# Side-chain replacements in a minibinder against SecB

The target was preprotein translocase subunit SecB from Enterobacterales.

Target sequence: MNVTIIAKKVTKLEFTELLKGEIEQDSQVNINIGSDIFANSQNKKLFRIKYPVTLTIRDIIRVSIYYEFDFATDEEITPDILDSDLVKIKAPSLAYPYIKLYLENIIAISGYPNVNIPFIDFYDTPLNLKPKK

Starting binder sequence: GLDELIRRLYALLARAQAFLNSIPDSNPKLKKKARRWMRNTELSIDQLEEVKEMKPGPDREERLEAYISMAEDLIDWVEKKMAANQ

Co-folded model of the target and the binder:
Amino acid sequence: MNVTIIAKKVTKLEFTELLKGEIEQDSQVNINIGSDIFANSQNKKLFRIKYPVTLTIRDIIRVSIYYEFDFATDEEITPDILDSDLVKIKAPSLAYPYIKLYLENIIAISGYPNVNIPFIDFYDTPLNLKPKK
Amino acid sequence: GLDELIRRLYALLARAQAFLNSIPDSNPKLKKKARRWMRNTELSIDQLEEVKEMKPGPDREERLEAYISMAEDLIDWVEKKMAANQ
């Protein structure tokens, strides 16, 4: 199944300076990525994923965003496909370069030292999906 | 440039394949890791090759910036993984 990004936008940005000791984390940089998946009832070859992303740089800042991506496929998407490697591995692998670039850019233009958000191998650590209500 | 980065990724893929070929059958976990490194490298190549075919414009430049940055991180990541397991 071929998948392409056809649109993307950030719908929420929260940027908070942290006090020393305000959070406990072992690494200097921590990134947490969620996933909210939305089918398109009018076109079964389209789907949307909202990625809630929280980046925490120890003792410096916390940045939280909602980054939404619209994906197009060359095959119709069924409920089984929406709980598959497509949304757990392929889609986040396509989206993560944009997430990383956005976060690194917003930190730099906000006057903080540049950071390198680490590479994520989604084939090793597929995204966990939260049940939709 | 872009062509040089793509050449570096193809070279990395060849090195990862050679690394995989050197792993004995008694170590299937490391073989699985090496296959993942190759798969991520192939994805990066596909992304950059796709951008090469795009018409010039702001959308192409945005994708290019994102994919170049990710490819450079991937190269560093794969090289460190191979070095740590030699």
């Amino acid at each position: 199944m071929n998948v392409t990004i056809i649109a993307k936008k950030v719908t929420k940005l929260e940027f908070t300076e942290l006090l020393k000791g305000e959070i406990e984390q072992d690494s200097q940089v921590n990134i947490n990525i969620g996933s909210d998946i939305f089918a398109n009832s009018q076109n079964k070859k389209l789907f949307r994923i909202k990625y809630p992303v929280t980046l925490t740089i120890r003792d410096i800042i916390r940045v939280s965003i909602y980054y939404e991506f619209d994906f197009a496929t060359d095959e119709e998407i069924t409920p089984d496909i929406l709980d598959s490697d497509l949304v757990k591995i392929k889609a986040p692998s396509l989206a993560y370069p944009y997430i990383k670039l956005y976060l690194e850019n917003i930190i730099a233009i906000s006057g903080y030292p540049n950071v390198n958000i680490p590479f994520i191998d989604f084939y090793d650590t597929p995204l966990n999906l939260k049940p939709k209500k | 440039g872009l062509d040089e980065l793509i050449r570096r990724l193809y070279a990395l893929l060849a090195r990862a394949q050679a690394f995989l070929n050197s792993i004995p059958d008694s170590n299937p976990k490391l073989k699985k890791k090496a296959r993942r490194w190759m798969r991520n490298t192939e994805l990066s190549i596909d992304q950059l090759e796709e951008v090469k075919e795009m018409k010039p414009g702001p959308d192409r430049e945005e994708r290019l910036e994102a994919y170049i940055s990710m490819a450079e991180d991937l190269i560093d990541w794969v090289e460190k993984k191979m070095a740590a397991n030699q």

Every structure and binding outcome described here came from prediction, not from measurement.

## Helix 3 near target Pro97, Tyr98 and Leu101

Mutant 1 introduced p.Lys29Glu + p.Glu65Lys + p.Ala71Gly into the starting binder. Glu65 lay against target Leu101, while Lys29 and Ala71 had no lasting target contact. Predicted binding was greatly improved, and this mutant became the baseline. Lys65 still rested on Leu101, and binder Leu43 and Gln47 now reached target Leu94. Binder Asp73 moved away from the like-charged target Glu104. A better seating of the helices may have helped, but no single replacement could be credited.

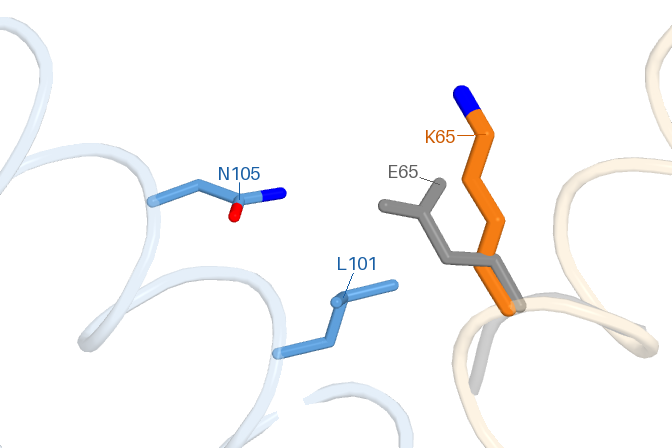
Binder p.Glu65Lys beside target Leu101 and Asn105, with the old side chain in gray, the new one in orange and target residues in blue. Only one of the repeated predictions is pictured each time, with dashes for its possible hydrogen bonds; only those that persist from model to model count as bonds in the text.

Mutant 2 carried p.Lys65Arg + p.Ala66Met + p.Leu74Val. In the baseline, Lys65 touched target Leu101, Ala66 sat against Pro97, Tyr98 and Leu101, and Leu74 met Phe119. A large predicted loss followed. No reliable binding arrangement emerged, possibly because methionine overfilled the space occupied by alanine.

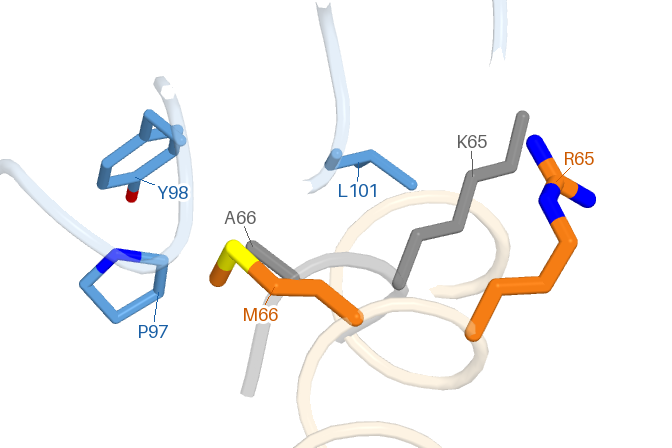
Binder p.Ala66Met and p.Lys65Arg with target Pro97, Tyr98 and Leu101.

Mutant 3 combined p.Lys65Arg + p.Ala66Val + p.Tyr67Phe. Beside the first two positions and their contacts around target Leu101, binder Tyr67 covered target Pro97 and Tyr98 and hydrogen-bonded to the Leu94 backbone. Predicted binding was reduced. Phe67 kept the packing but not the hydrogen bond, Val66 lost Leu101, and Arg65 only grazed it. The missing hydroxyl and the branched valine were both plausible causes.

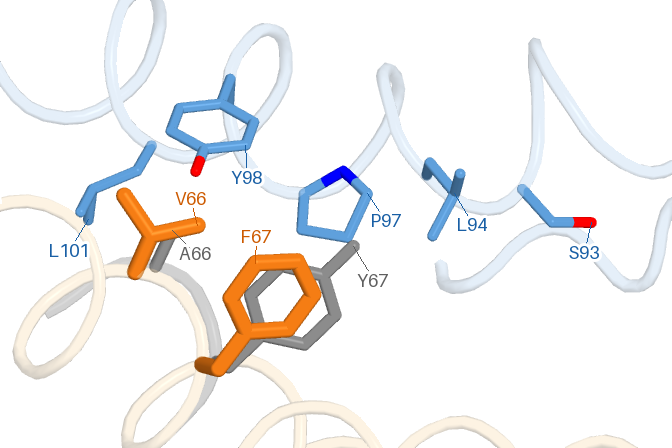
Binder p.Tyr67Phe and p.Ala66Val with target Ser93, Leu94, Pro97, Tyr98 and Leu101.

## The target loop from Phe119 to Asp124

In mutant 4, p.Asn40Gln + p.Asp73Ala + p.Leu74Lys altered both contacting helices. Asn40 touched target Phe119 and Tyr123 and hydrogen-bonded to Asp121, Asp73 formed a salt bridge with Lys100, and Leu74 lay on Phe119. The result was a predicted loss. Gln40 retained the hydrogen bond but left Tyr123, while Ala73 and Lys74 both met Phe119. Losing the salt bridge and placing a charge in a nonpolar patch may have contributed.

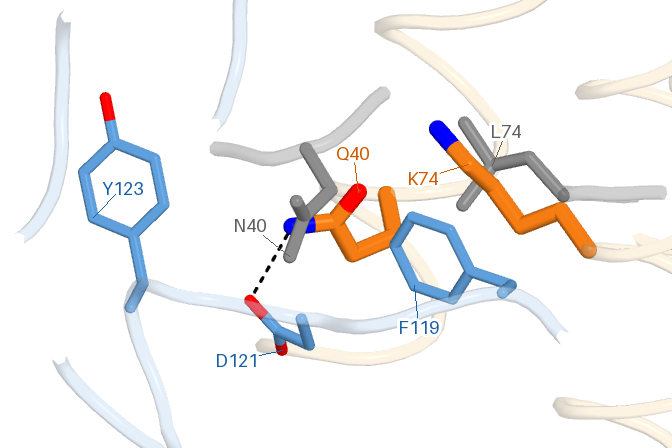
Binder p.Asn40Gln and p.Leu74Lys with target Phe119, Asp121 and Tyr123.

Mutant 5, p.Arg36Gln + p.Arg39Leu + p.Asp73Asn, removed three charges. Both arginines rested on target Tyr123, Arg36 also paired with Asp124, and Asp73 paired with Lys100. Predicted binding was sharply reduced. Gln36 hydrogen-bonded to the Tyr123 backbone, Leu39 stayed on that residue, and Asn73 touched Lys100. These neutral contacts apparently could not replace two salt bridges, even though binder Lys33 now paired with target Asp124.

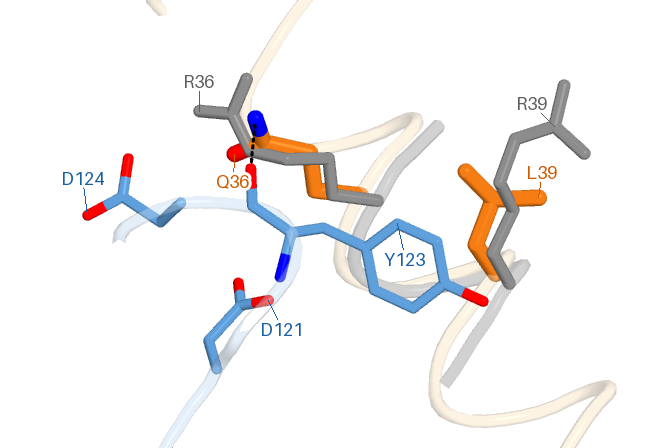
Binder p.Arg36Gln and p.Arg39Leu with target Asp121, Tyr123 and Asp124.

## The surface around target Pro97

Mutant 6 contained p.Arg63Leu + p.Ala66Val + p.Tyr67Ile. Arg63 brushed target Tyr98, Ala66 and Tyr67 shared Pro97 and Tyr98, and Tyr67 bonded to the Leu94 backbone. The predicted loss was large. The binder shifted, leaving Leu63 on Pro97 and Tyr98, Val66 on Pro97, Lys100 and Leu101, and Ile67 on Pro97 alone. The branched side chains probably fitted this surface less well than a methyl group beside a flat ring.

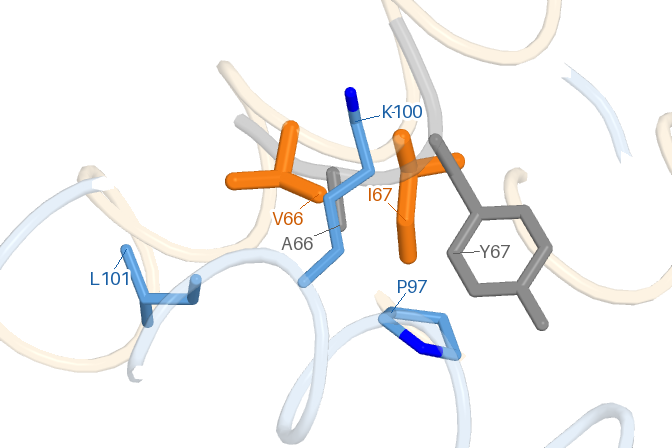
Binder p.Ala66Val and p.Tyr67Ile with target Pro97, Lys100 and Leu101, the old binder overlaid on the new pose.

## Contacts with target Tyr123 and Lys100

Mutant 7 brought together p.Arg36His + p.Asn40Trp + p.Lys65Val. Arg36 paired with target Asp124, Asn40 bonded to Asp121 between Phe119 and Tyr123, and Lys65 touched Leu101. Predicted binding was strongly reduced. Trp40 kept the hydrogen bond and additionally reached Ser93 and Phe122, and Val65 stayed on Leu101, but His36 retained only Tyr123. The broader packing apparently did not offset the lost salt bridge, or was itself too bulky.

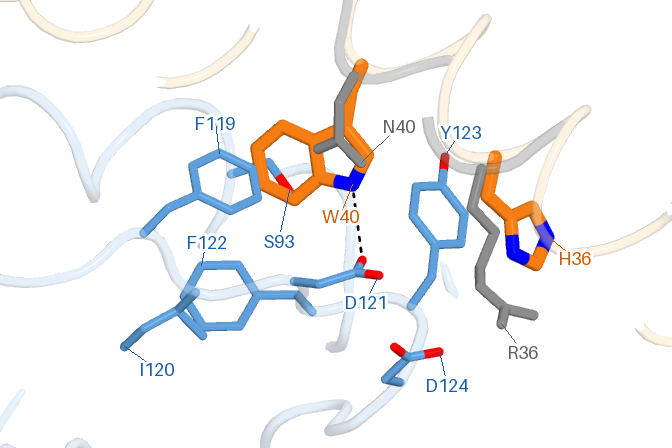
Binder p.Asn40Trp and p.Arg36His with target Ser93 and the stretch from Phe119 to Asp124.

In mutant 8, p.Lys65Met + p.Ser69Gln + p.Leu74Phe replaced residues that touched target Leu101, Lys100 (faintly) and Phe119, respectively. This gave a large predicted loss. All three partners were kept, and Gln69 added a hydrogen bond to target Glu104. However, binder Arg39 lost target Tyr123 and binder Asn40 lost Phe119, suggesting that added bulk on helix 3 had disturbed helix 2.

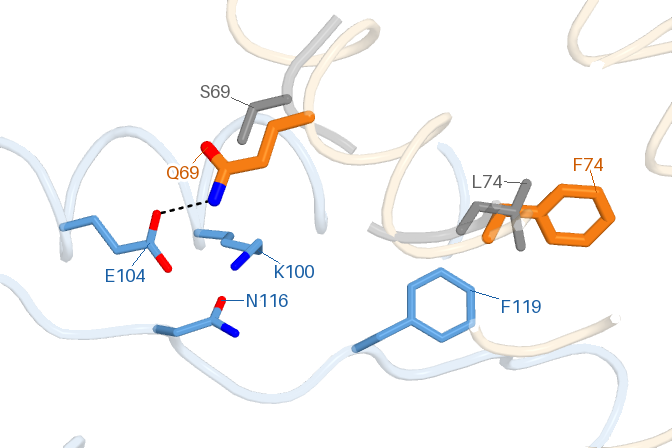
Binder p.Ser69Gln and p.Leu74Phe with target Lys100, Glu104, Asn116 and Phe119.

## The center and edges of the interface

Mutant 9 comprised p.Leu43Ile + p.Arg63Phe + p.Met70Leu. Leu43 touched target Lys90 and Leu94, Arg63 skimmed Tyr98, and Met70 nestled among Tyr96, Pro97, Lys100 and Phe119. Predicted binding was much reduced, and the complex could not be modelled with confidence. Flexible, unbranched methionine may have suited that pocket better than leucine, although the other replacements could also have been responsible.

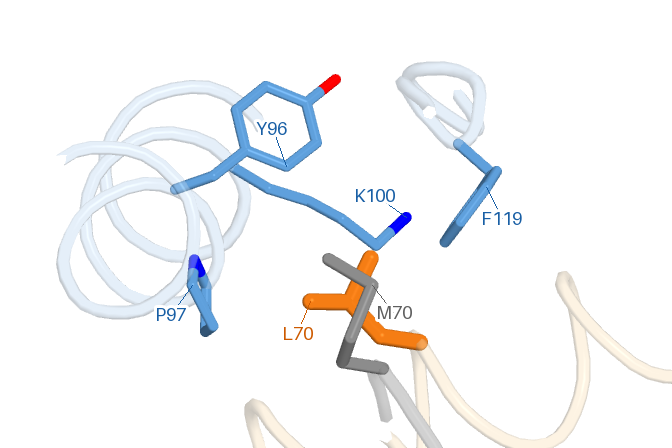
Binder p.Met70Leu with target Tyr96, Pro97, Lys100 and Phe119.

Mutant 10 carried p.Asn21Asp + p.Arg35Glu + p.Arg63Ala. Asn21 and Arg35 had no persistent target contact, and Arg63 only brushed Tyr98. Predicted binding was improved, making this mutant the baseline. Asp21 and Glu35 stayed clear of the target, and Ala63 remained marginal. Binder Gln47 gained a hydrogen bond to the target Ser93 backbone, while binder Leu43 left Leu94. Removing a positive charge near target Lys8 might have helped, but the contacts offered no clear explanation.

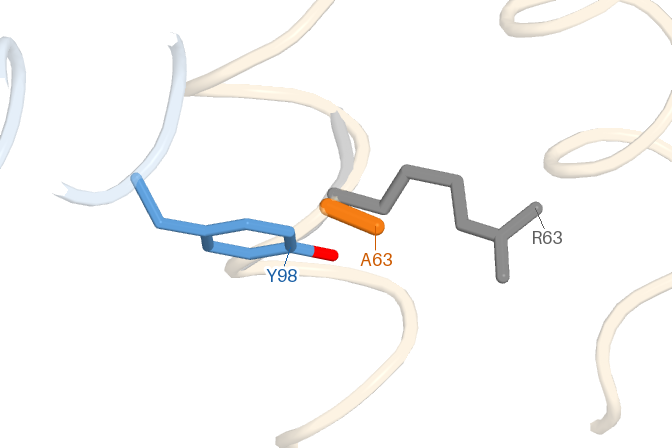
Binder p.Arg63Ala beside target Tyr98.

Mutant 11 introduced p.Arg39Gln + p.Ala63Arg + p.Tyr67Gly. Arg39 lay on target Tyr123, Ala63 grazed Tyr98, and Tyr67 engaged Leu94, Pro97 and Tyr98. A large predicted loss resulted. Gln39 kept Tyr123, and the restored Arg63 bonded to the target Ile5 backbone but approached the like-charged Lys8. Gly67 made no stable contact. Removing the ring was the likeliest cause, and glycine may also have loosened the helix.

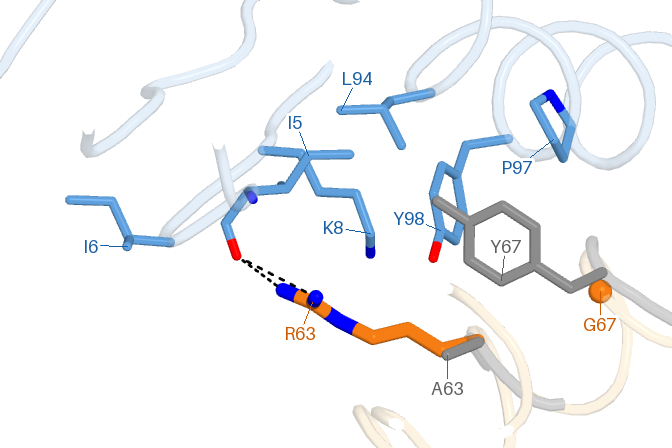
Binder p.Ala63Arg and p.Tyr67Gly with target Ile5, Ile6, Lys8, Leu94, Pro97 and Tyr98.

## The rim near target Lys8

Mutant 12 combined p.Gln47Thr + p.Glu62Gly + p.Leu74Met. Gln47 bonded to the target Ser93 backbone and touched Leu94, Glu62 paired with Lys8 and touched Tyr98, and Leu74 met Phe119. Predicted binding was essentially unchanged, and the baseline was retained. Thr47 and Gly62 made only faint contacts, whereas Met74 stayed on Phe119. The two lost polar interactions thus appeared dispensable, unless the methionine compensated for them.

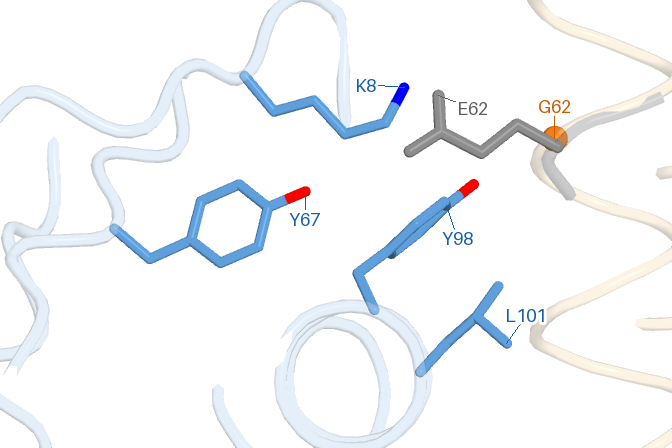
Binder p.Glu62Gly with the target's Lys8, Tyr67, Tyr98 and Leu101.

Mutant 13, p.Glu62Ala + p.Ser69Leu + p.Leu74Met, again replaced the partners of target Lys8 and Phe119, along with the serine that skimmed Lys100. Predicted binding was reduced. Ala62 brushed Tyr98 and Leu101, Leu69 pressed against Lys100 and Leu101, and Met74 kept Phe119. Because mutant 12 had tolerated both Met74 and the loss of Glu62, suspicion fell mainly on the bulkier Leu69.

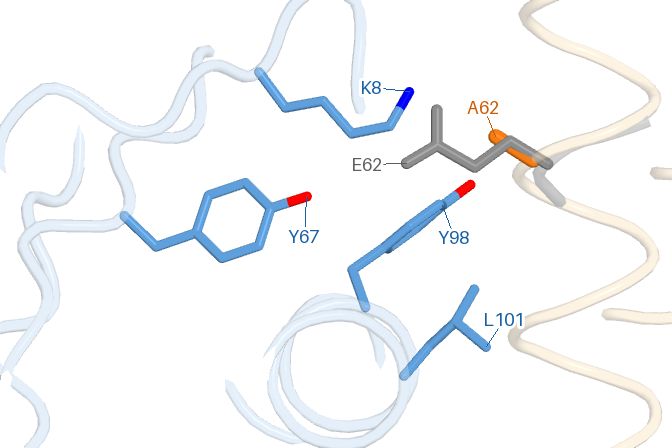
Binder p.Glu62Ala with the target's Lys8, Tyr67, Tyr98 and Leu101.

## Around target Phe119 and Asp121

Mutant 14 contained p.Asn40Arg + p.Ala63Gly + p.Lys65Ile. Asn40 bonded to target Asp121 and touched Phe119 and Tyr123, Ala63 grazed Tyr98, and Lys65 met Leu101. The outcome was a predicted loss. Gly63 and Ile65 preserved their contacts, but Arg40 kept only Tyr123, and binder Arg36 lost its salt bridge to Asp121. Despite its complementary charge, arginine seemed too long for the asparagine site.

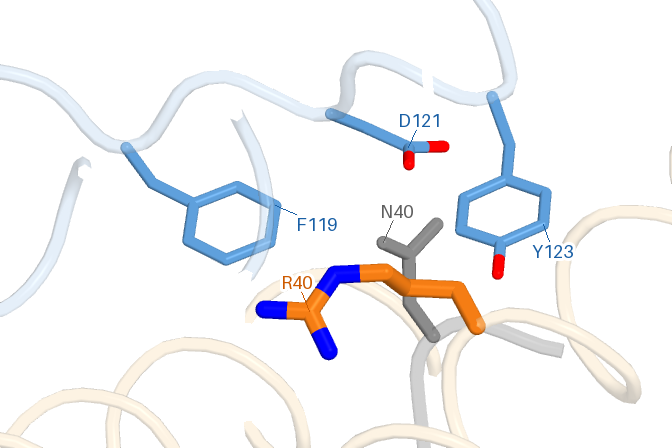
Binder p.Asn40Arg with target Phe119, Asp121 and Tyr123.

In mutant 15, p.Arg39Ala + p.Asp73Gly + p.Leu74Pro replaced residues contacting target Tyr123, Lys100 and Phe119, respectively. Predicted binding was reduced. Ala39 and Pro74 kept their partners, but Gly73 gave up the Lys100 salt bridge, and binder Arg36 lost its bridges to target Asp121 and Asp124. Adjacent glycine and proline probably also destabilized helix 3.

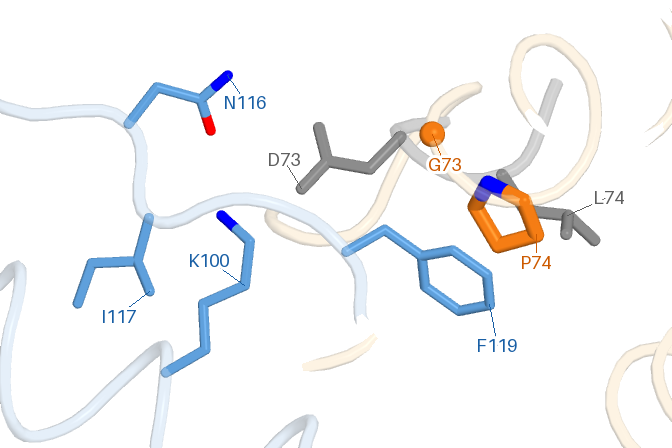
Binder p.Asp73Gly and p.Leu74Pro with target Lys100, Asn116, Ile117 and Phe119.

Mutant 16 carried p.Arg39Gln + p.Trp77Tyr + p.Asn85His. Arg39 touched target Tyr123, Trp77 lay over Phe119 and Asp121, and Asn85 had no steady partner. There was no appreciable change in predicted binding, so the baseline stood. Gln39 kept Tyr123, and His85 remained free. Tyr77 preserved the aromatic packing and hydrogen-bonded to Asp121, perhaps offsetting the loss of binder Arg36's salt bridge to that residue.

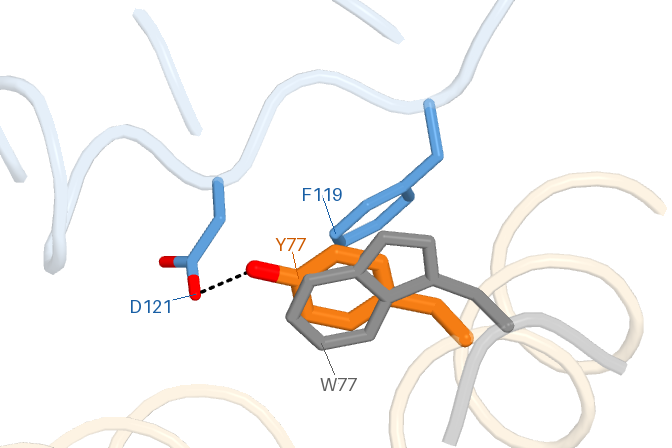
Binder p.Trp77Tyr with target Phe119 and Asp121.

Mutant 17 combined p.Asn40Arg + p.Lys65Arg + p.Ala66Leu. Asn40 engaged target Phe119, Asp121 and Tyr123, Lys65 touched Leu101, and Ala66 sat on Pro97 and Tyr98. Predicted binding was severely reduced. No dependable pose was obtained, consistent with crowding at positions 40 and 66, where larger residues had already accompanied losses.

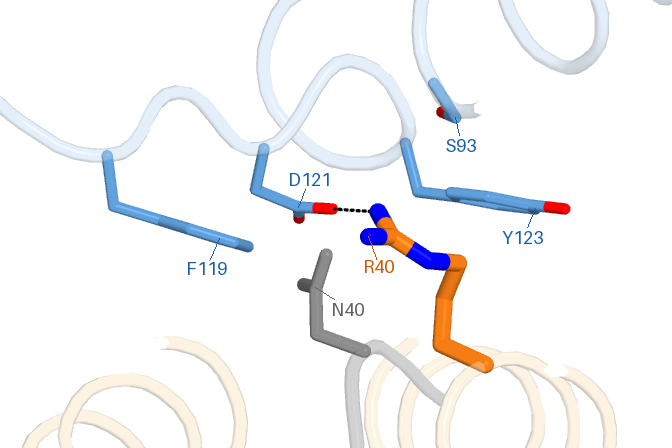
Binder p.Asn40Arg with target Ser93, Phe119, Asp121 and Tyr123.

## The patch at target Leu94 and Tyr98

Mutant 18 comprised p.Ala63Phe + p.Tyr67Asp + p.Ser69Asp. Ala63 and Ser69 lightly touched target Tyr98 and Lys100, respectively, while Tyr67 covered Pro97 and Tyr98 and bonded to the Leu94 backbone. The predicted loss was large, and the binder's placement became uncertain. A carboxylate probably suited this largely nonpolar patch poorly, and Phe63 may have crowded its edge.

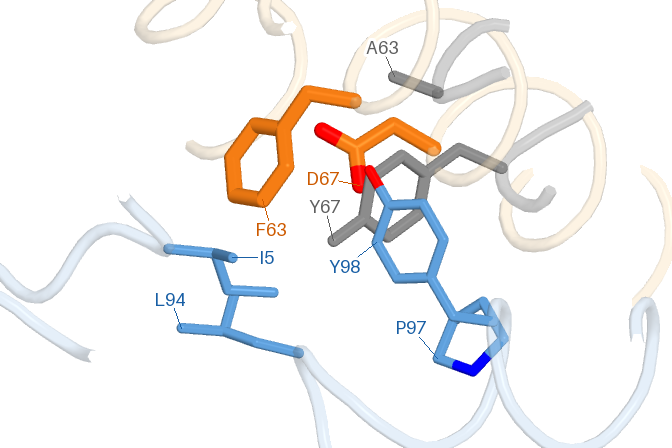
Binder p.Tyr67Asp and p.Ala63Phe with target Ile5, Leu94, Pro97 and Tyr98.

## Side-chain preferences of the SecB surface

The best design was mutant 10, which carried p.Asn21Asp + p.Lys29Glu + p.Arg35Glu + p.Arg63Ala + p.Glu65Lys + p.Ala71Gly. Its interface was confidently modelled, and its predicted binding was greatly improved over the start.

Final binder sequence: GLDELIRRLYALLARAQAFLDSIPDSNPELKKKAERWMRNTELSIDQLEEVKEMKPGPDREEALKAYISMGEDLIDWVEKKMAANQ

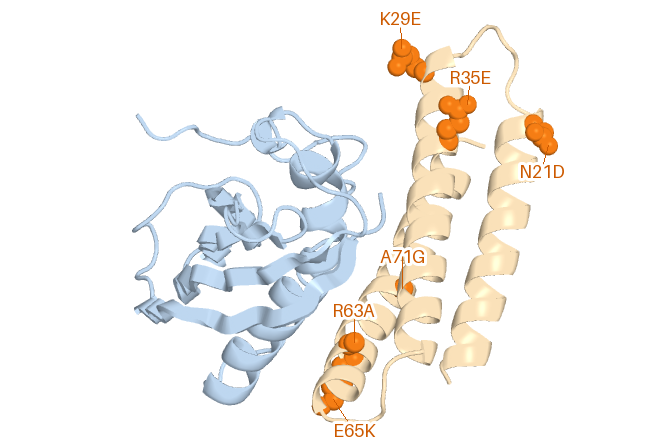
The whole final complex, with the target in pale blue, the binder in pale orange and side chains that differ from the start as orange spheres.

Since replacements always came in groups, the preferences of individual positions remained inferences. Against target Pro97 and Tyr98, the predictions favored a small Ala66 beside Tyr67, whose ring supplied packing and whose hydroxyl could reach the Leu94 backbone. Binder Met70 filled the neighboring pocket. Target Phe119 was best served by a flexible nonpolar residue at binder position 74 (leucine or methionine) and an aromatic one at 77 (tryptophan or tyrosine).

Around this core, the predictions favored binder Arg36 against target Asp121 and Asp124, a compact Asn40 bonded to Asp121, Asp73 opposite Lys100, and Lys65 over Leu101. Small residues were preferred at binder positions 63 and 69, while 39, 47 and 62 appeared more tolerant.

The changes to avoid, as far as the predictions showed, were added bulk at binder positions 40, 66 and 69, replacement of Tyr67, removal of the charge at 36 or 73, and proline within helix 3. Extra contacts from larger side chains did not by themselves bring a predicted gain.